User: The YdhG-like domain-containing protein from Actinomycetes has a site where aromatic rings and exposed loop backbone lie among charges of both signs. How does a nanobody cover the greasy parts while satisfying the polar ones?

Target sequence: MPQKKTDATATALAKIAEWKDPYREIGERIHRVILDAVPELAPKMYYGAPGYAIGGQPPVLIFFRLDDDTFSLGLTEKAHHEVEEGSPHRLMQAAWVLTGIDDATEARIAEIVRRAVR

Starting nanobody: QVQLQESGGGLVQPGGSLRLSCSASGSTLSSNLMGWYRQALGKQRELVANINFLGITNYIDSVKGRFTISRDNAKNMVYLQMNSLKPEDTAVYFCNALLYDSEDSVEGHQYWGQGTQVTVSS

Model: The starting design sets CDR2 against the target's strands and an acidic loop, while CDR3 follows a tyrosine-bearing loop and reaches a helix. All structures and outcomes here are computational estimates, with none measured. Numbering runs sequentially along each chain, without an antibody scheme. Each trial mutates the parent sequence, meaning the best nanobody so far.

User: What does L54R do in CDR2?

Model: It gives a large predicted loss. L54 only grazes target A95, and the mutant has no reliable pose. A long, charged side chain may fit poorly against these strands.

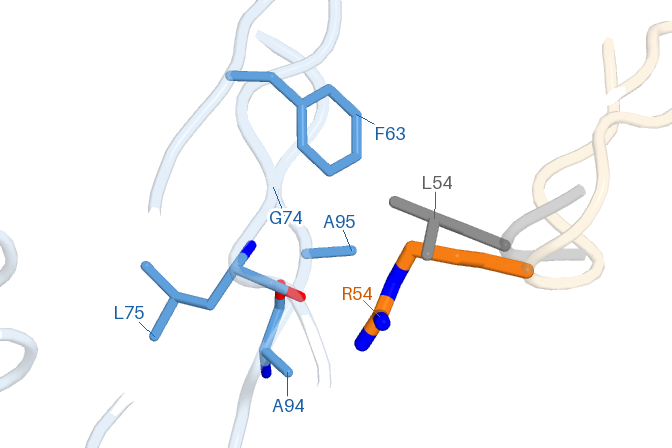
L54R is overlaid on the parent pose near target F63, G74 and A95, with the old side chain gray, the new orange and target residues blue. Here and below, any dashes link polar atoms that lie close in one sampled model; a bond that most other predictions lack is treated as absent in the text.

User: And Y100N in CDR3?

Model: It underperforms badly in silico. Y100 rests against target Y47 and G48, whereas the mutant cannot be placed with confidence. Asparagine probably offers too little surface to replace the ring.

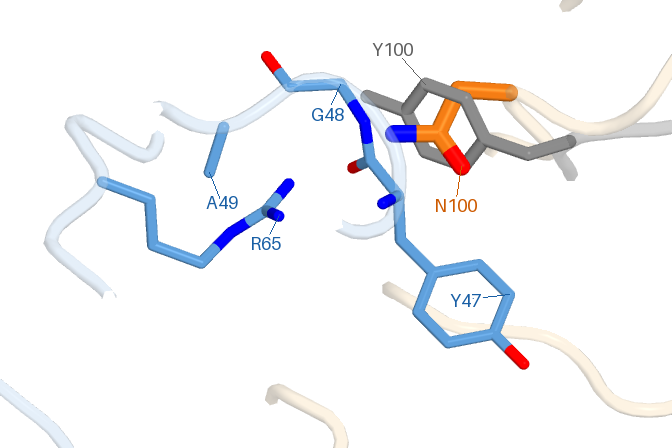
Y100N is overlaid on the parent pose beside target Y47, G48 and R65.

User: How does I56T fare in CDR2?

Model: It is predicted to be neutral and is not kept. Isoleucine touches target T70 and V97, while threonine retains only T70, suggesting that the V97 contact contributes little.

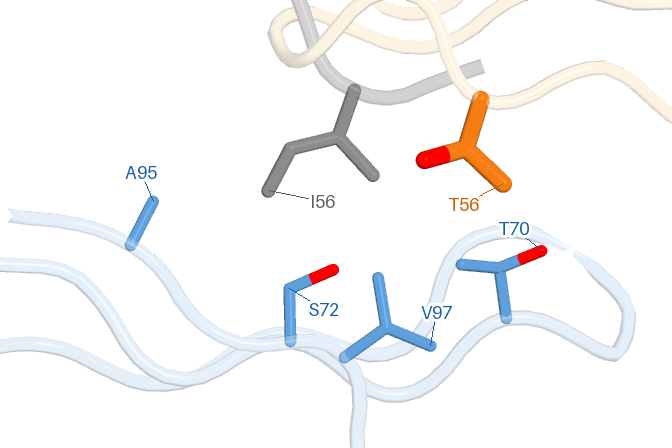
I56T is shown with target T70 and V97.

User: What about N52F in CDR2 with S102L in CDR3?

Model: The pair is far inferior by the score. N52 skims target D67 and S72, and S102 skims target Y47. With both made larger and hydrophobic, no dependable pose emerges, and those faint contacts do not explain why.

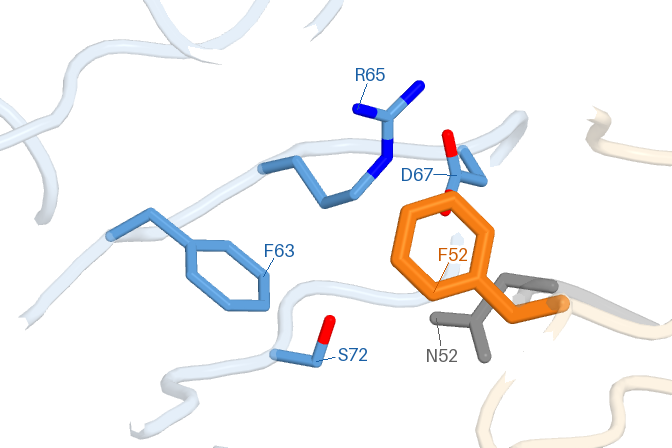
N52F is superimposed on the parent pose near target D67 and S72.

User: What happens with L33K in CDR1 plus Y100Q?

Model: Predicted affinity falls sharply. L33 lies against target D67, where lysine might seem a natural partner, but the model finds no convincing complex. Removing the Y100 ring from target Y47 and G48 could suffice to explain this, so lysine's own effect is unknown.

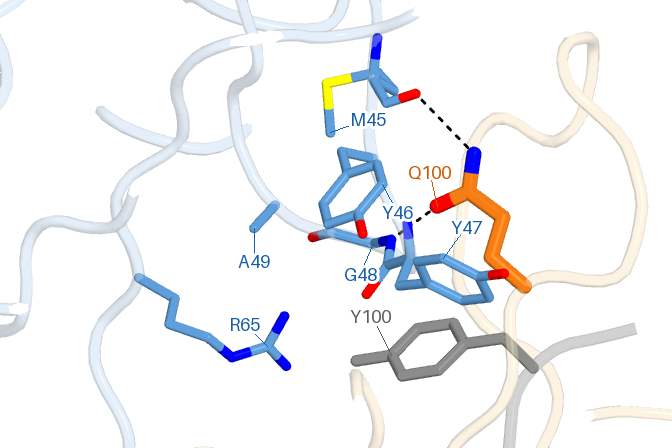
Y100Q appears with target Y47, G48 and R65.

User: And D104L with S105P in CDR3?

Model: They are predicted to be strongly deleterious. D104 forms a salt bridge with target K44, and S105 makes a backbone hydrogen bond with target G48. The mutant's placement is uncertain. Leucine removes the charge, while proline restricts the backbone and lacks an amide hydrogen, so either could be responsible.

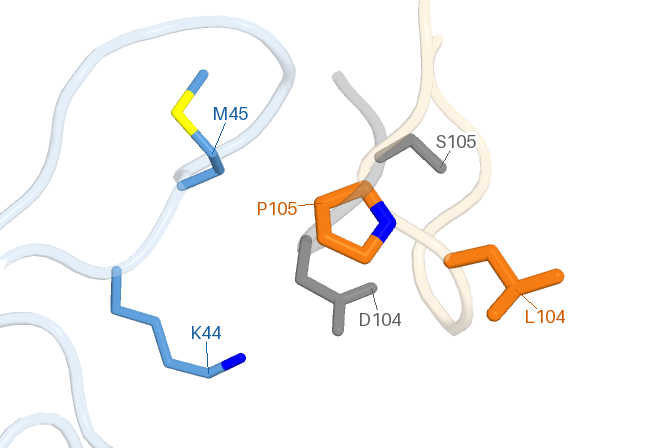
D104L and S105P are overlaid on the parent pose by target K44 and M45.

User: How about L33M with Y100I?

Model: The predicted loss is large. The parent's packing against target D67, Y47 and G48 gives way to an unreliable pose. Hydrophobicity alone may not replace tyrosine's flat ring, though methionine could share the blame.

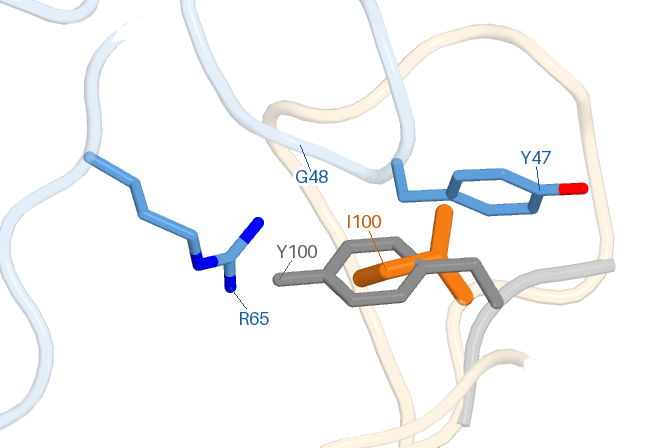
Y100I is laid onto the parent pose near target Y47 and G48.

User: What does F53V do in CDR2?

Model: It outperforms the parent sequence in silico and is carried forward. Phenylalanine contacts target F63 and R65, and valine keeps only F63. However, binder N52 gains hydrogen bonds to target D67 and S72, and binder S31 now meets target Y47. The smaller side chain may let its neighbors settle closer.

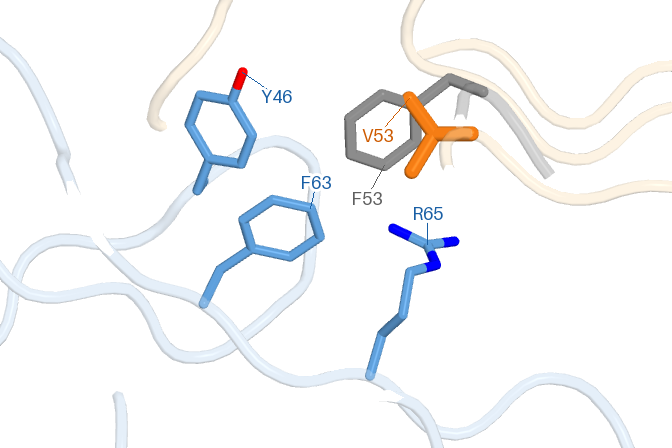
F53V is shown with target Y46, F63 and R65.

User: What about V53M with N58K, also in CDR2?

Model: Predicted affinity rises, and both enter the parent sequence. Methionine reaches beyond target F63 to Y46, Y47 and R65, plausibly because its flexible chain fits among the rings. N58 hardly reaches target T70, whereas K58 forms salt bridges with target D68 and D69. Binder N52 adds packing against target D67, while binder N50 loses its hydrogen bond to target D68. Neither mutation can be credited alone.

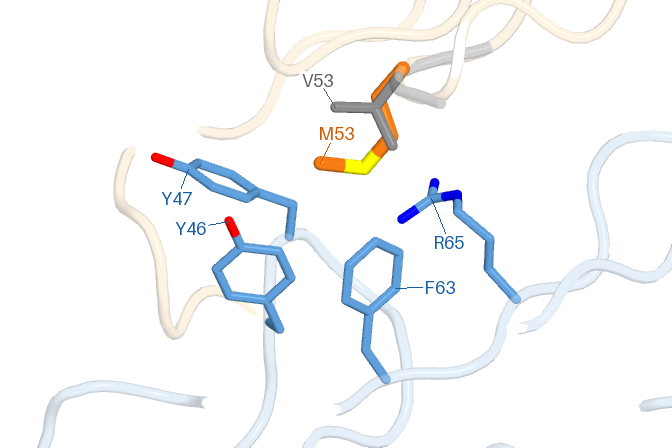
V53M sits among target Y46, Y47, F63 and R65.

User: And L54G with E103Y in CDR3?

Model: This pair underperforms heavily in silico. L54 by now nestles against target F63, G74 and A95, contacts that glycine nearly abandons. Y103 keeps the backbone bond to target Y47 but trades packing on Y46 for K44 and P58. Binder K58 also loses its bridge to target D68, so the damage may be distributed.

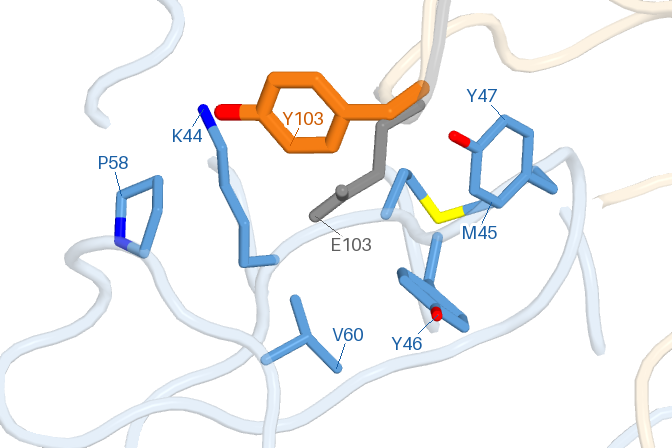
E103Y appears beside target K44, Y46, Y47 and P58.

User: What comes of S105M with V106H in CDR3?

Model: The result is a predicted loss. M105 preserves the backbone bond to target G48, and H106 still touches target T11 and M45. The hydrogen bond from the binder's 106 backbone to target K15 disappears, which may explain the decline.

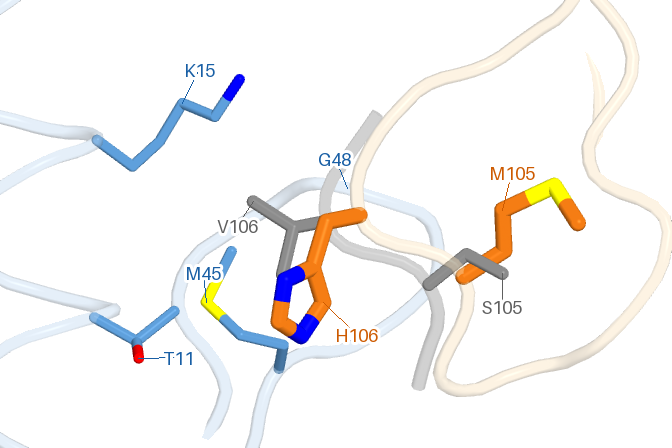
S105M and V106H are drawn with target T11, K15, M45 and G48.

User: How does Y100N behave in the current parent sequence?

Model: It is inferior by the score, though less severely than before. Asparagine retains tyrosine's packing on target Y47 and its hydrogen bond to that residue's backbone, but loses target G48. The revised CDR2 may cushion the change.

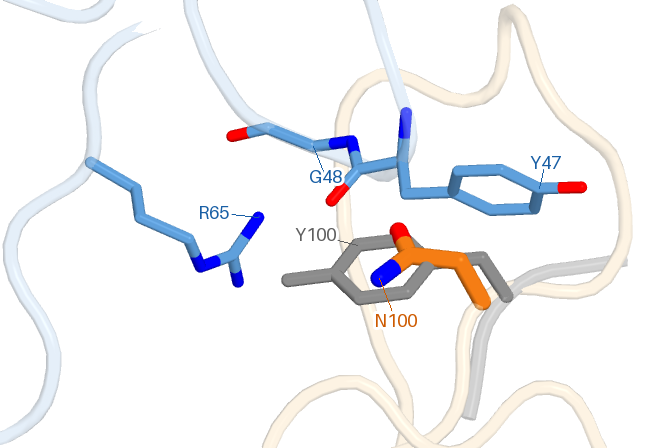
Y100N is shown beside target Y47, G48 and R65.

User: What about M53A with L54I?

Model: Predicted affinity falls steeply. Alanine gives up methionine's contacts with target Y46, Y47, F63 and R65. I54 keeps target F63 and A95 but loses G74, and binder N52 loses its bond to target S72. Uncovering the aromatic patch is a likely cause, though this trial does not isolate it.

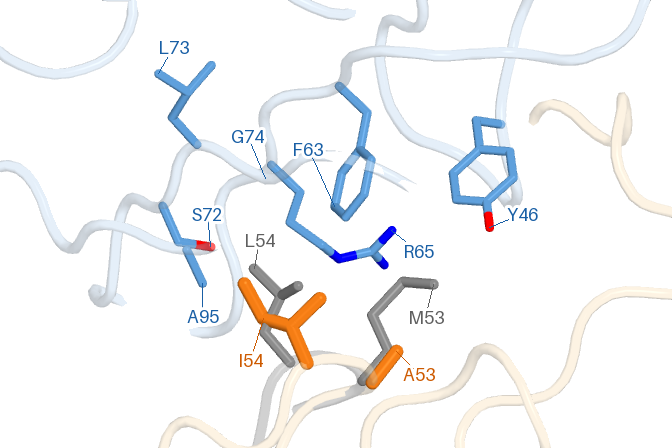
M53A and L54I appear with target Y46, F63, G74 and A95.

User: And I56V?

Model: It is about level by the score, so I56 stays. Valine maintains contact with target V97 and adds T70, while binder L54 picks up target S72. As with threonine, a smaller branched side chain seems acceptable.

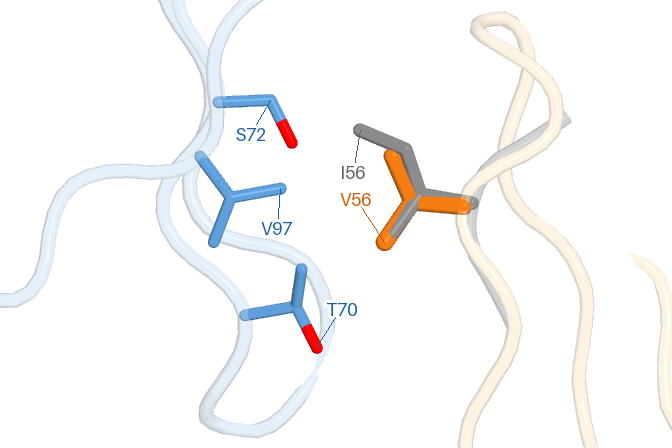
I56V is drawn near target T70, S72 and V97.

User: What does L54S do?

Model: It is predicted to be neutral, leaving the parent sequence unchanged. Leucine's packing against target F63, G74 and A95 dwindles to light touches on F63 and A95. That packing therefore appears dispensable, which cautions against blaming it for the losses involving L54G or L54I.

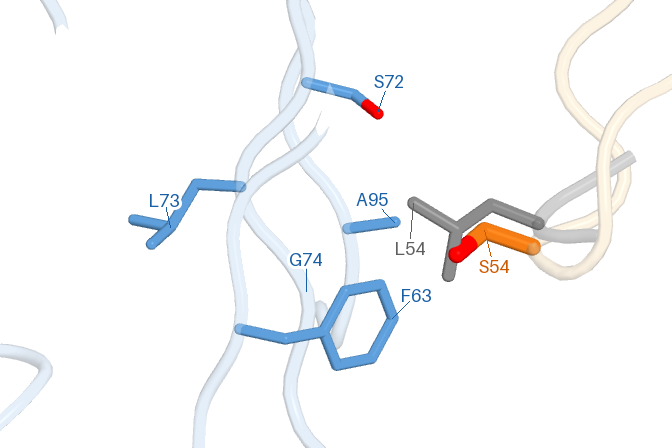
L54S is shown with target F63, G74 and A95.

User: How about M53R with E107R in CDR3?

Model: The combination is predicted to be deleterious. R53 keeps the aromatic contacts and hydrogen-bonds to target Y46, but loses target R65, a like charge. E107 pairs with target K15 while lying near target E18, and R107 reverses this, pairing with E18 near K15. The reversal seems only to exchange one repulsion for another.

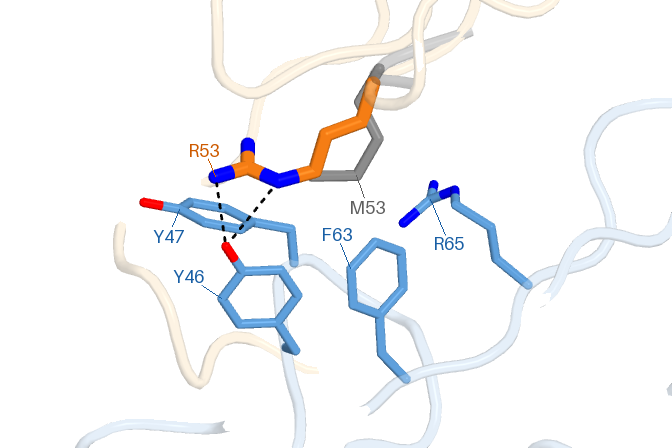
M53R sits among target Y46, Y47, F63 and R65.

User: And L33M with Y100K?

Model: They underperform by a wide margin in silico. The parent covers target D67 with L33, and target Y47 and G48 with Y100, but the mutant yields no trustworthy pose. Lysine lacks the ring and might be repelled by target R65, while methionine's part remains unresolved.

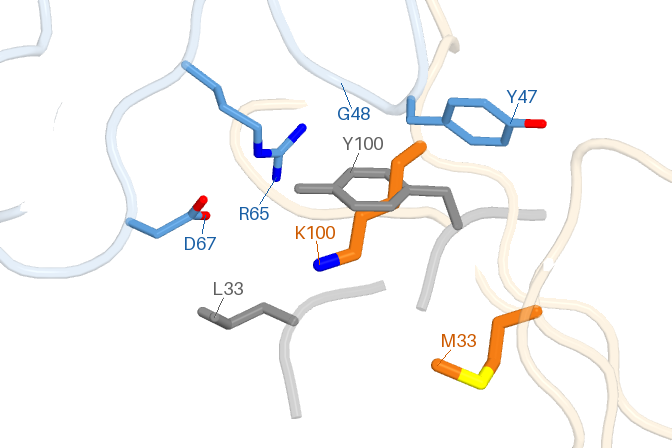
L33M and Y100K appear with target Y47, G48, R65 and D67.

User: What happens with N52G plus L54D?

Model: A large predicted loss follows. Glycine forfeits N52's hydrogen bonds to target D67 and S72. D54 bonds to target S72 in place of leucine's packing, and binder K58 loses its salt bridges to target D68 and D69. New contacts from binder N50, I56 and K58 apparently cannot compensate.

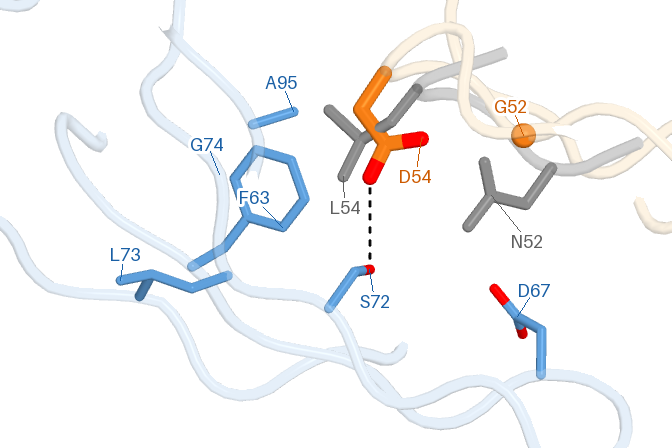
N52G and L54D are drawn with target F63, D67, S72 and A95.

User: What about S31H in CDR1 with V106Y?

Model: They bring a predicted gain, and both are kept. H31 touches target Y47, as serine does. Y106 preserves valine's contacts with target T11, M45 and K15, spreads over A14, K15 and E18, and adds hydrogen bonds to E18 and the backbone of A14 and K15. Binder Y100 gains a bond to target R65, while binder M53 leaves target Y47 and binder E107 leaves target K15 and E18. Tyrosine's broader coverage of the helix is a plausible cause, though the mutations are not separated.

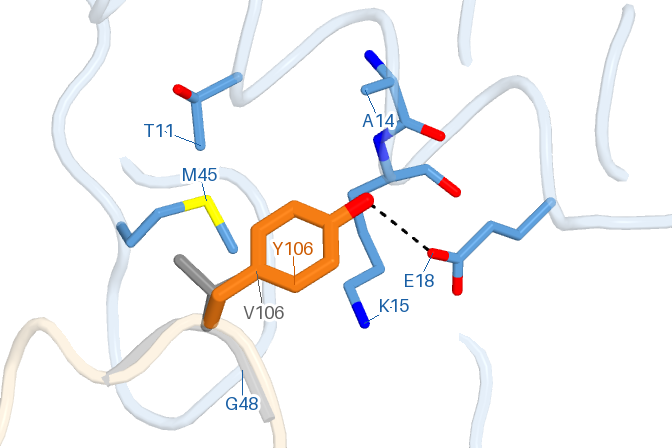
V106Y is shown with target T11, A14, K15, E18 and M45.

User: Which design is best overall?

Model: The one carrying S31H, F53M, N58K and V106Y is far superior to the start by the score, and its interface is confidently predicted.

Final nanobody: QVQLQESGGGLVQPGGSLRLSCSASGSTLSHNLMGWYRQALGKQRELVANINMLGITKYIDSVKGRFTISRDNAKNMVYLQMNSLKPEDTAVYFCNALLYDSEDSYEGHQYWGQGTQVTVSS

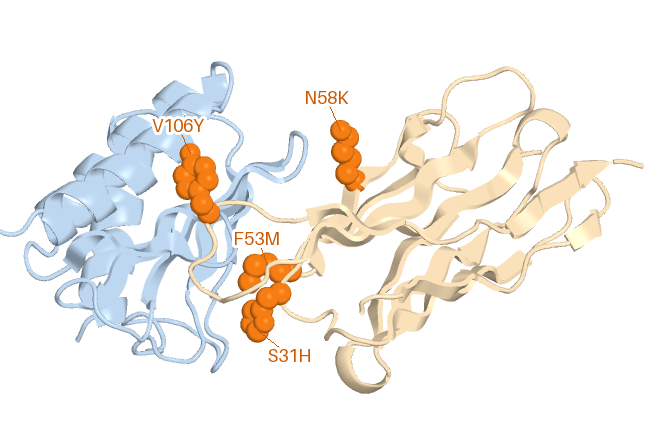
The whole final complex shows the target in pale blue and the binder in pale orange, with side chains changed from the start as orange spheres.

User: What does this target want from a binder?

Model: In CDR3, the predictions favor tyrosine at 100 against target Y47 and G48, with backbone hydrogen bonds from binder 103 and 105 to the same loop. The best design also keeps an acid at 104 for target K44 and lays a hydrogen-bonding aromatic ring at 106 along the helix.

In CDR2, they favor a small polar side chain at 52 for target D67, a flexible hydrophobic one at 53 for target Y46 and F63, and a positive charge at 58 for target D68 and D69. Most of these preferences rest on paired mutations. Binder 56 tolerates valine or threonine, and 54 tolerates serine.

The predictions argue against replacing Y100 or putting arginine at 54. With less certainty, they also disfavor glycine or phenylalanine at 52, alanine or arginine at 53, and removing the acid at 104 while introducing proline at 105.